Engineer: The target is a DUF433 domain-containing protein.

Target sequence: MARRSCYAEAVEETMTDQSLLERITAQAEIMDGKPVVRGTRLTVPFLLGLLAHGATVDEILEEYEGLTREDIQACLLFASRSLEQTSFLPSVREAI

Starting nanobody sequence: EVQLVESGGGLVQAGGSLRLSCVASGITVETSYLAWYRQPPGNERDWVATIFRSRTDYADSVKGRFTVSRDNAKNTLYLQMNSLEPEDTATYYCWDFEHEIWGQGTLVTVSS

In silico complex, binder last:
Amino acid sequence: MARRSCYAEAVEETMTDQSLLERITAQAEIMDGKPVVRGTRLTVPFLLGLLAHGATVDEILEEYEGLTREDIQACLLFASRSLEQTSFLPSVREAI
Amino acid sequence: EVQLVESGGGLVQAGGSLRLSCVASGITVETSYLAWYRQPPGNERDWVATIFRSRTDYADSVKGRFTVSRDNAKNTLYLQMNSLEPEDTATYYCWDFEHEIWGQGTLVTVSS
């Protein structure tokens, strides 16, 4: 394994999954403990729902002043990691 | 407190039209991410239409027949339903994605 320079590792760590996931927080008093973008009441499901219904990232960022592309990326990464921890069964919703 | 109250449902003949209203309090309809859903008798709620600012989107089954709109002065979301079919019979709900709030619903019955 060739030399790995500290420059390459530093660049990779600037945009690491850890740094993105730190943008998402959950506190019981905010949206009943649902994951939100840090410093806001905007939930991960809400922001991803905007994308799912056709809003572009640029439209979302214009509507919610203070949000960044990294916040949206963090929502996507958070959902991806959550799905790795949970079995998805498309028709299970009615079981409750 | 966010509240959504639907109205305007009723009995209508196939081919007819109805306009549903969703009056909101605790949110500003103009800037909110809102949707219409419907629940046919004995079935699950189905998505009908979504609105966010100038963007609207519709389920394939209602495209061209239904139009979502707003009256910002009355803080009200509308669903204009034209060319109604018996398959459109359902209780219609408005939904606030940001706050996760449903209205109480309004019943639409389309008879043939």

Analyst: All structures here are modeled, so every effect on binding is a prediction, not a measurement.

Engineer: What do R53F, D57W and E98L do to the nanobody?

Analyst: They make it a poorer predicted binder. Originally, R53 in CDR2 forms a salt bridge with target E63, D57 grazes target H53, and E98 in CDR3 rests against target L42 and F46. The variant has no reliable pose, but phenylalanine cannot keep the salt bridge, which may be part of the cost.

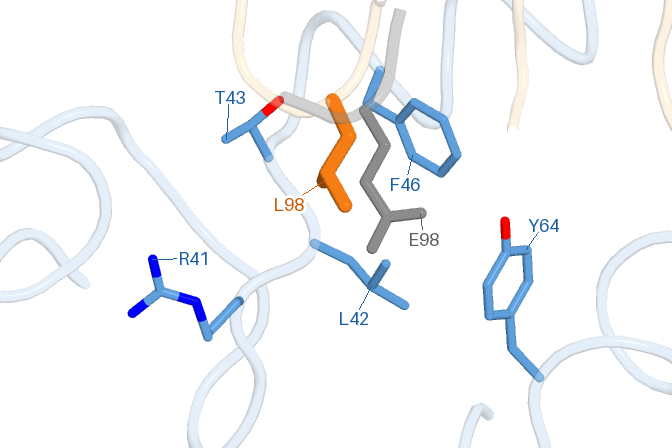
E98L near target L42 and F46, with the old side chain gray, the new one orange and target residues blue. The close-ups each come from a single predicted structure, whose polar contacts are dashed; only those that persist from model to model count as bonds in the text.

Engineer: What about T31S, R55K and E100L on the starting design?

Analyst: That variant ranks worse. T31 in CDR1 only brushes target E63, but R55 in CDR2 pairs with target E59 and hydrogen bonds to the backbone of target G54, while E100 in CDR3 pairs with target K34. The new contacts are uncertain, though leucine's inability to form that last salt bridge is a plausible liability.

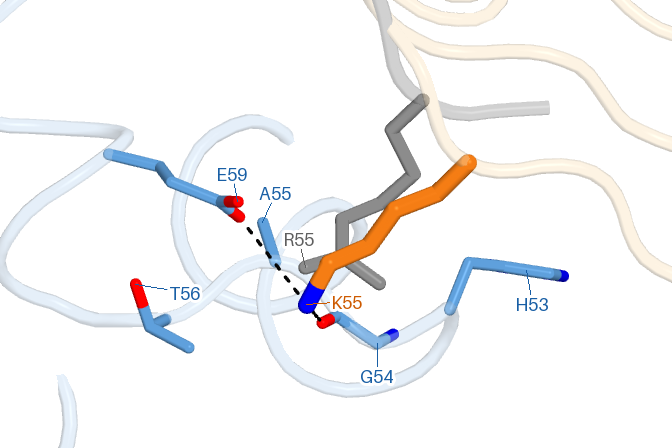
R55K beside target G54 and E59.

Engineer: And Y33F, R55G and E98D?

Analyst: Together they are expected to hurt, so the starting design stays. Phenylalanine lacks the hydroxyl of CDR1's Y33, a residue that hydrogen bonds to target H53 and the backbone of target G49. Glycine removes the charge facing target E59, and aspartate shortens the side chain lying on target L42 and F46. With no dependable pose, the blame cannot be divided.

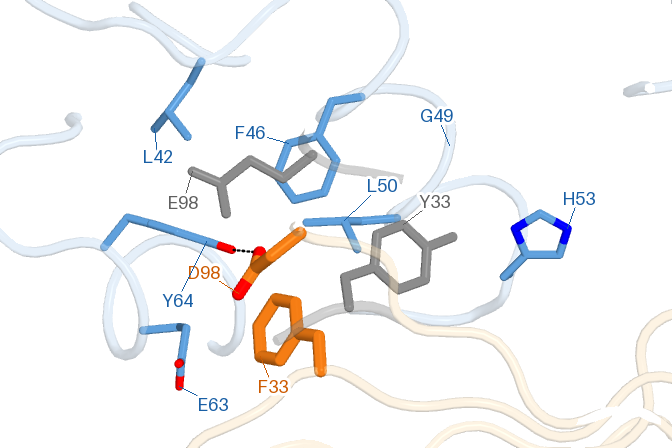
Y33F and E98D with target L42, F46, G49 and H53.

Engineer: How does Y33F fare with F52W and E98L?

Analyst: This variant ranks far better and becomes the best design so far. Where F52 in CDR2 touches only target L50 and A55, W52 also reaches target E59, I60, E63 and Y64, and hydrogen bonds to Y64. The larger ring, with its NH donor, seems to suit this partly nonpolar, largely helical surface.

F33 gives up the tyrosine's hydrogen bonds but still lies against target F46, G49, L50 and H53. L98 contacts target M31 and F46 instead of L42 and F46, replacing a charge beside oily side chains, while binder F97 loses its packing on target F46. W52 adds the most visible contacts, but no mutation is isolated, and all three carry forward.

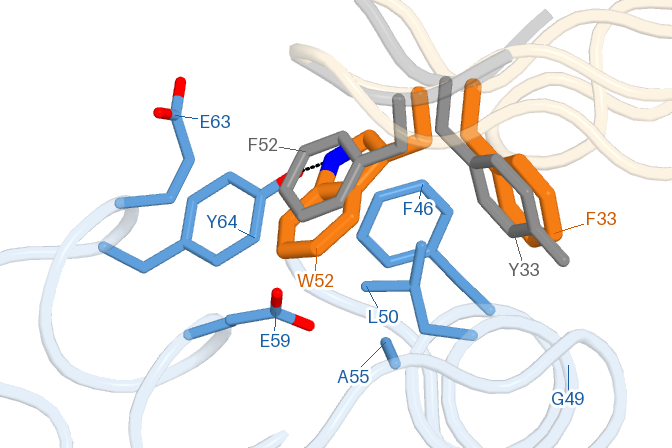
F52W and Y33F with target F46, L50, A55 and Y64.

Engineer: From there, what happens with T31V, T50K and L98R?

Analyst: The result is a poorer predicted binder. V31 gains packing on target E63, but K50 in CDR2 loses the threonine's hydrogen bond to target H53, and R98 trades target M31 for L42, bringing a charge beside F46. Binder W52 also loses its hold on target Y64. These losses may outweigh new contacts elsewhere, such as binder R55 with target H53.

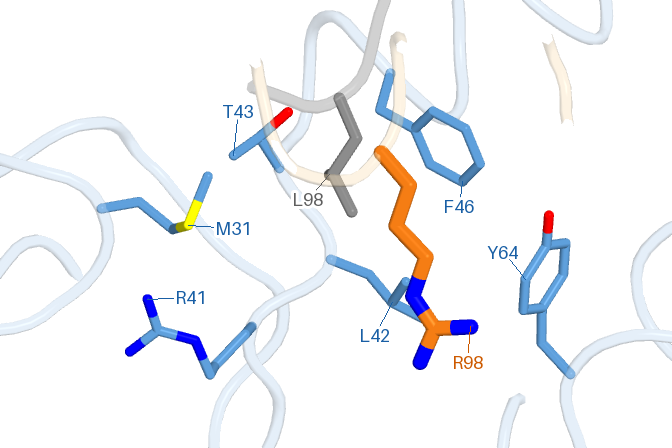
L98R among target M31, L42 and F46.

Engineer: What about F33W, W52M and F97V?

Analyst: They rank far worse than the best design so far, and no clear binding mode emerges. Methionine cannot reproduce the broad ring of W52 or its NH, and tryptophan may be too bulky where F33 meets the target helix at G49. F97 in CDR3 only skims target F46 and H53, so it has little direct contact to lose.

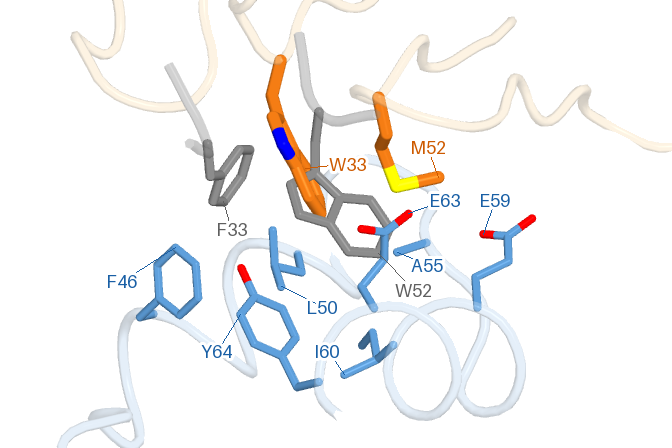
W52M and F33W with target F46, L50 and Y64.

Engineer: Suppose the mutations are R53Y, R55F and L98V.

Analyst: They are expected to hurt badly. In the best design so far, R53 forms salt bridges with target E62 and E63, and R55 with target E59. The variant cannot be placed with confidence, but neutral rings would leave that acidic patch without its positive partners. Valine may also fall short of target M31.

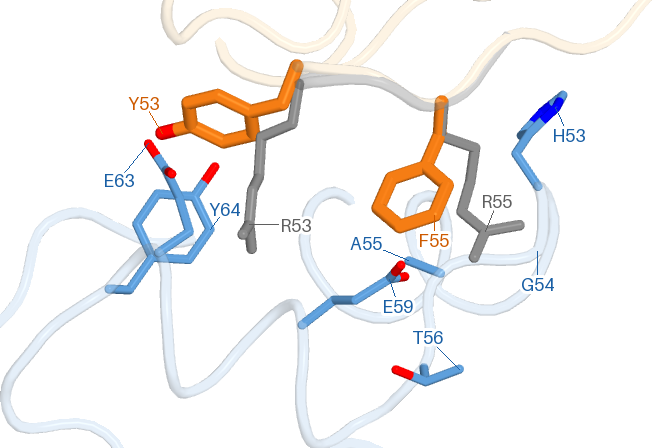
R53Y and R55F near target E59 and E63, with the variant laid onto the earlier design's pose.

Engineer: How do D57Y, F97W and L98M compare?

Analyst: They give a far poorer predicted binder. Y57 gains packing on target H53, G54 and A55 and a hydrogen bond to E59, and W97 settles against target F46, G49 and H53. However, the pose shifts: M98 lacks the contact with target M31, F33 leaves target H53, and R53 loses its bonds to target E62 and the E59 backbone. New contacts apparently do not make up for disturbing the existing ones.

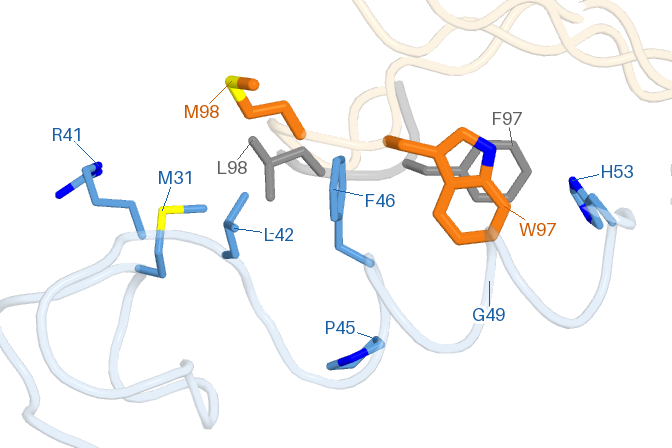
L98M and F97W with target M31, F46 and H53.

Engineer: What is predicted for F33Y, R53F and F97H?

Analyst: A far worse ranking, with no trustworthy pose. R53F removes the charge paired with target E62 and E63, a likely cost. F33Y restores a hydroxyl by the target helix and F97H makes a marginal contact more polar, but their shares are unknown.

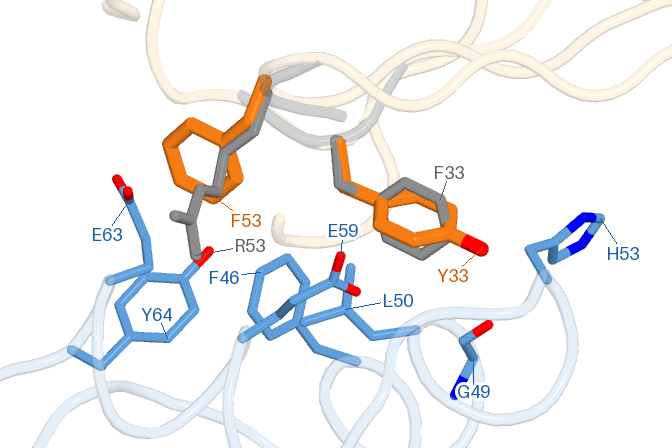
F33Y and R53F near target F46, H53 and E63, with the variant laid onto the earlier design's pose.

Engineer: And T31K, F97S and L98I?

Analyst: This combination ranks far worse. K31, like threonine, hardly reaches target E63 and Y64, while S97 gains packing on target F46. I98 keeps target F46 but loses M31, hinting that leucine's shape matters as well as its hydrophobicity. These modest changes do not readily explain so large a drop.

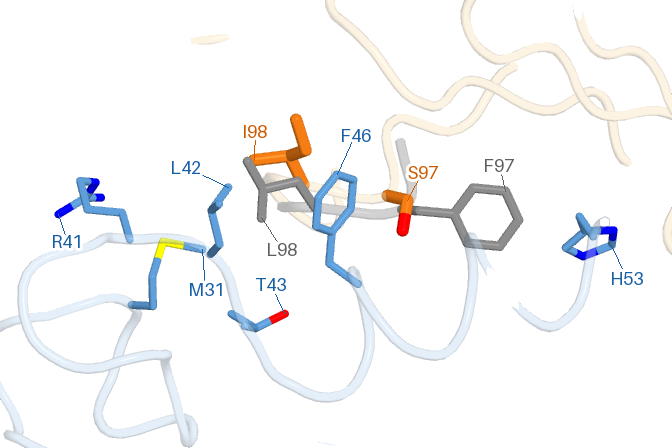
L98I and F97S with target M31, F46 and H53.

Engineer: Where do W52R, R53G and E100D leave the design?

Analyst: They are expected to hurt a great deal, and the variant's placement is unresolved. Arginine would bring a charge to where W52 covers target L50, A55 and I60, a nonpolar patch that probably offers little in return for stripping water from it. Glycine deletes the side chain that pairs with target E62 and E63. Aspartate keeps the charge of E100, which rests against target K34, but has less reach.

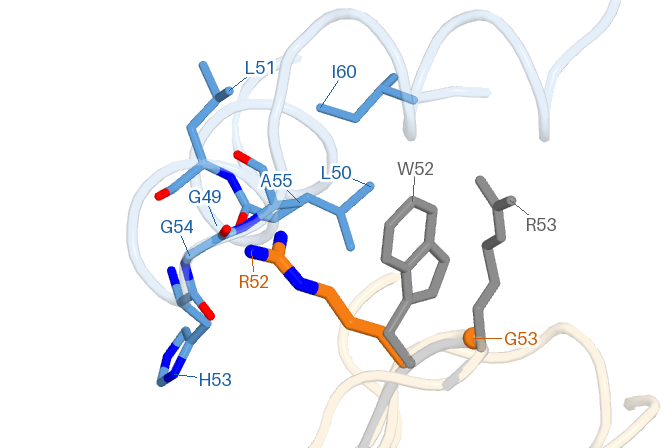
W52R and R53G near target L50, A55 and I60, with the variant laid onto the earlier design's pose.

Engineer: What comes of T31I, F33Y and R53N?

Analyst: A far poorer predicted binder. I31 gains contacts with target E63 and Y64, and Y33 hydrogen bonds to target H53 but no longer packs against it or G49. N53 scarcely reaches target E59 and E63, losing both of the arginine's salt bridges and its bond to the E59 backbone. That suggests a short, neutral polar group is no substitute for a long, charged one here.

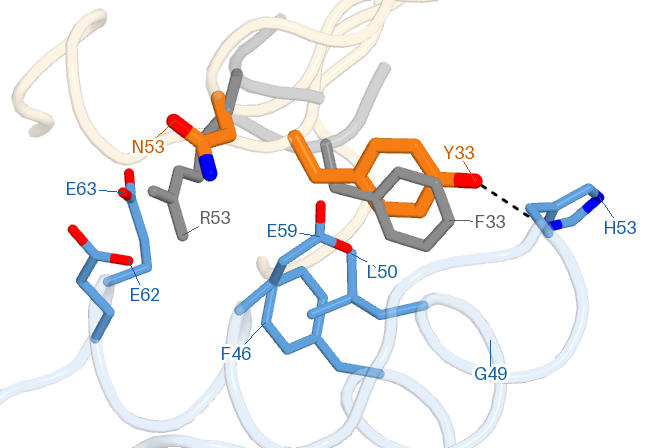
F33Y and R53N with target F46, H53, E62 and E63.

Engineer: How about F33Y with W52Y and F97L?

Analyst: That variant ranks far worse, and its contacts cannot be read reliably. Tyrosine keeps binder position 52 aromatic, but its smaller ring may not span the surface from target L50 to Y64 as tryptophan does. The added hydroxyl at position 33 could alter how that ring sits against target G49 and H53. Leucine at 97 replaces a ring that only skirts target F46 and H53, so its part is unclear.

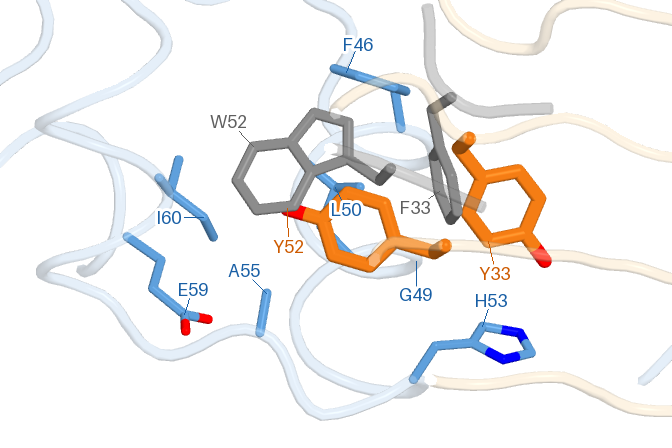
W52Y and F33Y with target F46, L50, H53 and I60.

Engineer: And if W52Y comes with R53N and L98Q instead?

Analyst: The nanobody is a far poorer predicted binder, with no settled pose. W52Y shrinks the ring that reaches target I60 and Y64, R53N removes the charge facing target E62 and E63, and L98Q puts a polar amide where leucine meets target M31 and F46. Each alters a well-engaged side chain, so any of them could contribute.

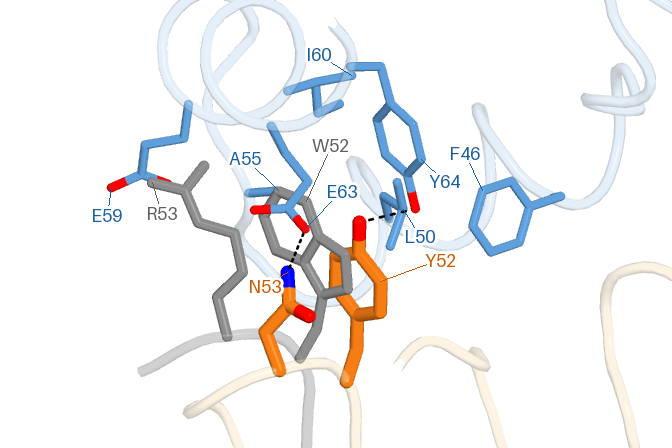
W52Y and R53N with target L50, E59, E63 and Y64.

Engineer: What is the effect of D57G, L98P and H99L?

Analyst: They rank far worse than the best design so far. D57 is only in light contact with target H53, as is H99 in CDR3 with target M31, so L98 has the most packing to lose. Proline restricts the backbone and could bend CDR3 away from target M31 and F46, while glycine may loosen CDR2. Without a credible pose, both remain guesses.

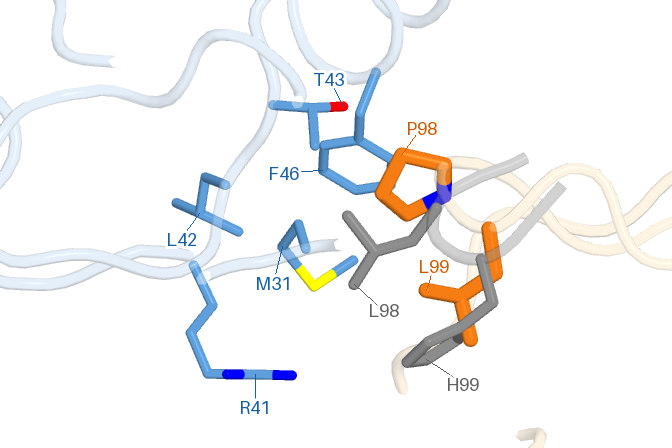
L98P and H99L near target M31, L42 and F46, with the variant laid onto the earlier design's pose.

Engineer: What do F33D, L98Y and E100F do?

Analyst: They are expected to hurt severely, and no convincing arrangement of the complex appears. Aspartate replaces the ring lying on target F46, G49, L50 and H53 with a small charged group, probably a poor match for that mostly nonpolar face. Tyrosine may crowd the spot leucine fills by target M31 and F46, and phenylalanine removes the negative charge beside target K34.

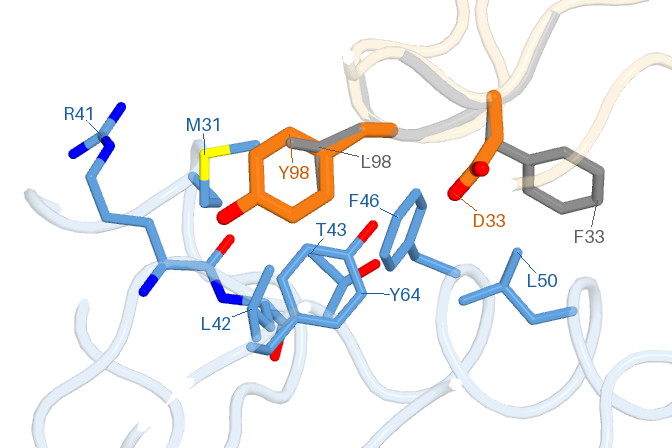
L98Y and F33D near target M31, F46 and L50, with the variant laid onto the earlier design's pose.

Engineer: How do R55K, D57W and H99Y fare?

Analyst: They make a better predicted binder, and all three are kept in the new best design so far. K55 gives up the arginine's contacts with target G54 and A55, but preserves the salt bridge to target E59 and now packs against that residue. Where D57 hardly meets target H53, W57 lies against it and hydrogen bonds to its backbone. Y99 rests on target M31, which histidine only grazes.

The larger rings seem to extend the interface while binder W52, R53 and L98 keep their partners, though no single mutation can be credited. R55K and D57W each appear in an earlier variant that ranks worse, so a group's outcome is not a verdict on each member.

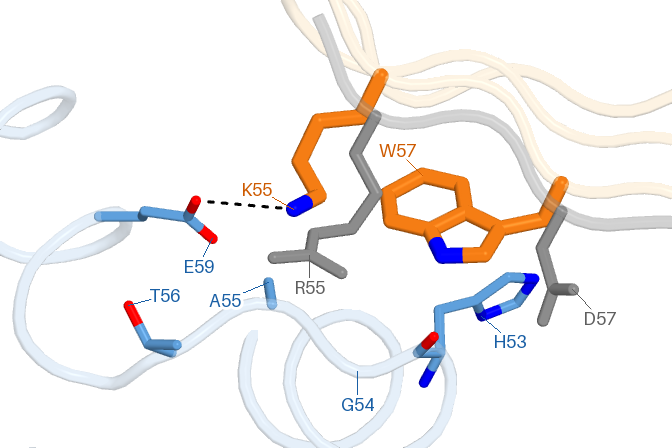
R55K and D57W with target H53, G54 and E59.

Engineer: From that design, what about T31R, W52K and L98I?

Analyst: The variant ranks far worse and has no well-defined pose. Lysine is narrow and charged, and is unlikely to replace the tryptophan's broad contact with target L50, A55, I60 and Y64. Isoleucine branches closer to the backbone than leucine and may again miss target M31. T31 only brushes target Y64, so the contacts say little about arginine there.

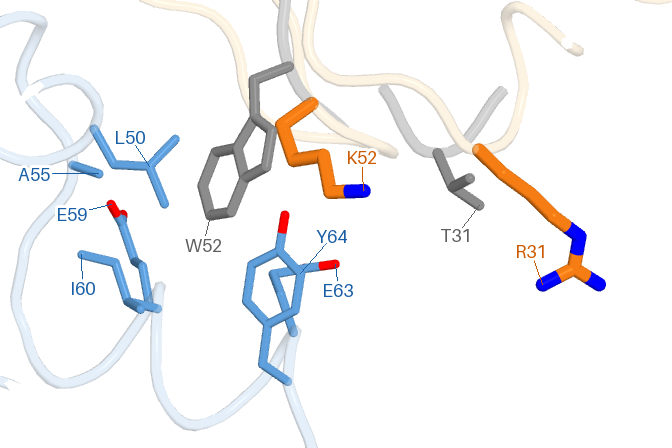
W52K and T31R with target L50, I60, E63 and Y64.

Engineer: Which design is best overall?

Analyst: The one carrying Y33F, F52W, R55K, D57W, E98L and H99Y. It ranks far better than the starting nanobody, and its interface is predicted with confidence.

Final sequence: EVQLVESGGGLVQAGGSLRLSCVASGITVETSFLAWYRQPPGNERDWVATIWRSKTWYADSVKGRFTVSRDNAKNTLYLQMNSLEPEDTATYYCWDFLYEIWGQGTLVTVSS

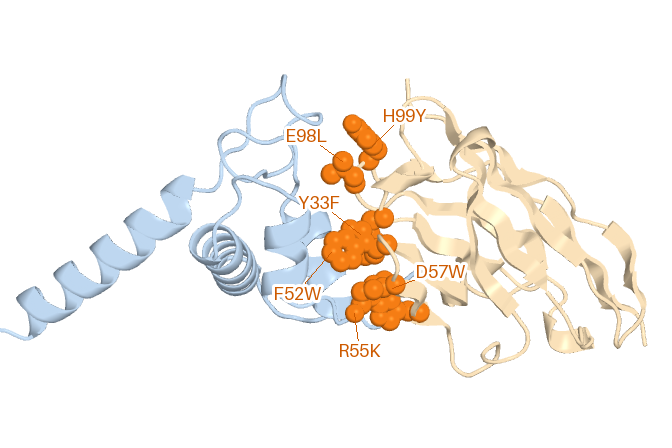
The whole final complex, with the target pale blue, the binder pale orange and the side chains that differ from the start as orange spheres.

Engineer: What does this target want from a binder?

Analyst: The predictions favor a nonpolar core flanked by matching charges. At the center, they favor tryptophan at binder position 52, spanning target L50, A55, I60 and Y64, and phenylalanine at 33, against target F46, G49, L50 and H53. Leucine at 98 covers target M31 and F46, with tyrosine at 99 adding to the M31 contact. Binder T50, W57 and F97 gather around target H53.

Beside that core, they favor long, positive side chains facing the acidic helix: arginine at binder position 53 for target E62 and E63, and lysine or arginine at 55 for target E59. Glutamate at 100 supplies a partner for target K34.

Variants rank worse when they put a charge at binder position 33, 52 or 98, shrink the ring at 52, neutralize 53 or 55, or exchange L98 even for a similar side chain. Extra contacts also seem not to pay when they displace existing ones. Because the mutations come in groups, these preferences are inferred from combinations and are not established one position at a time.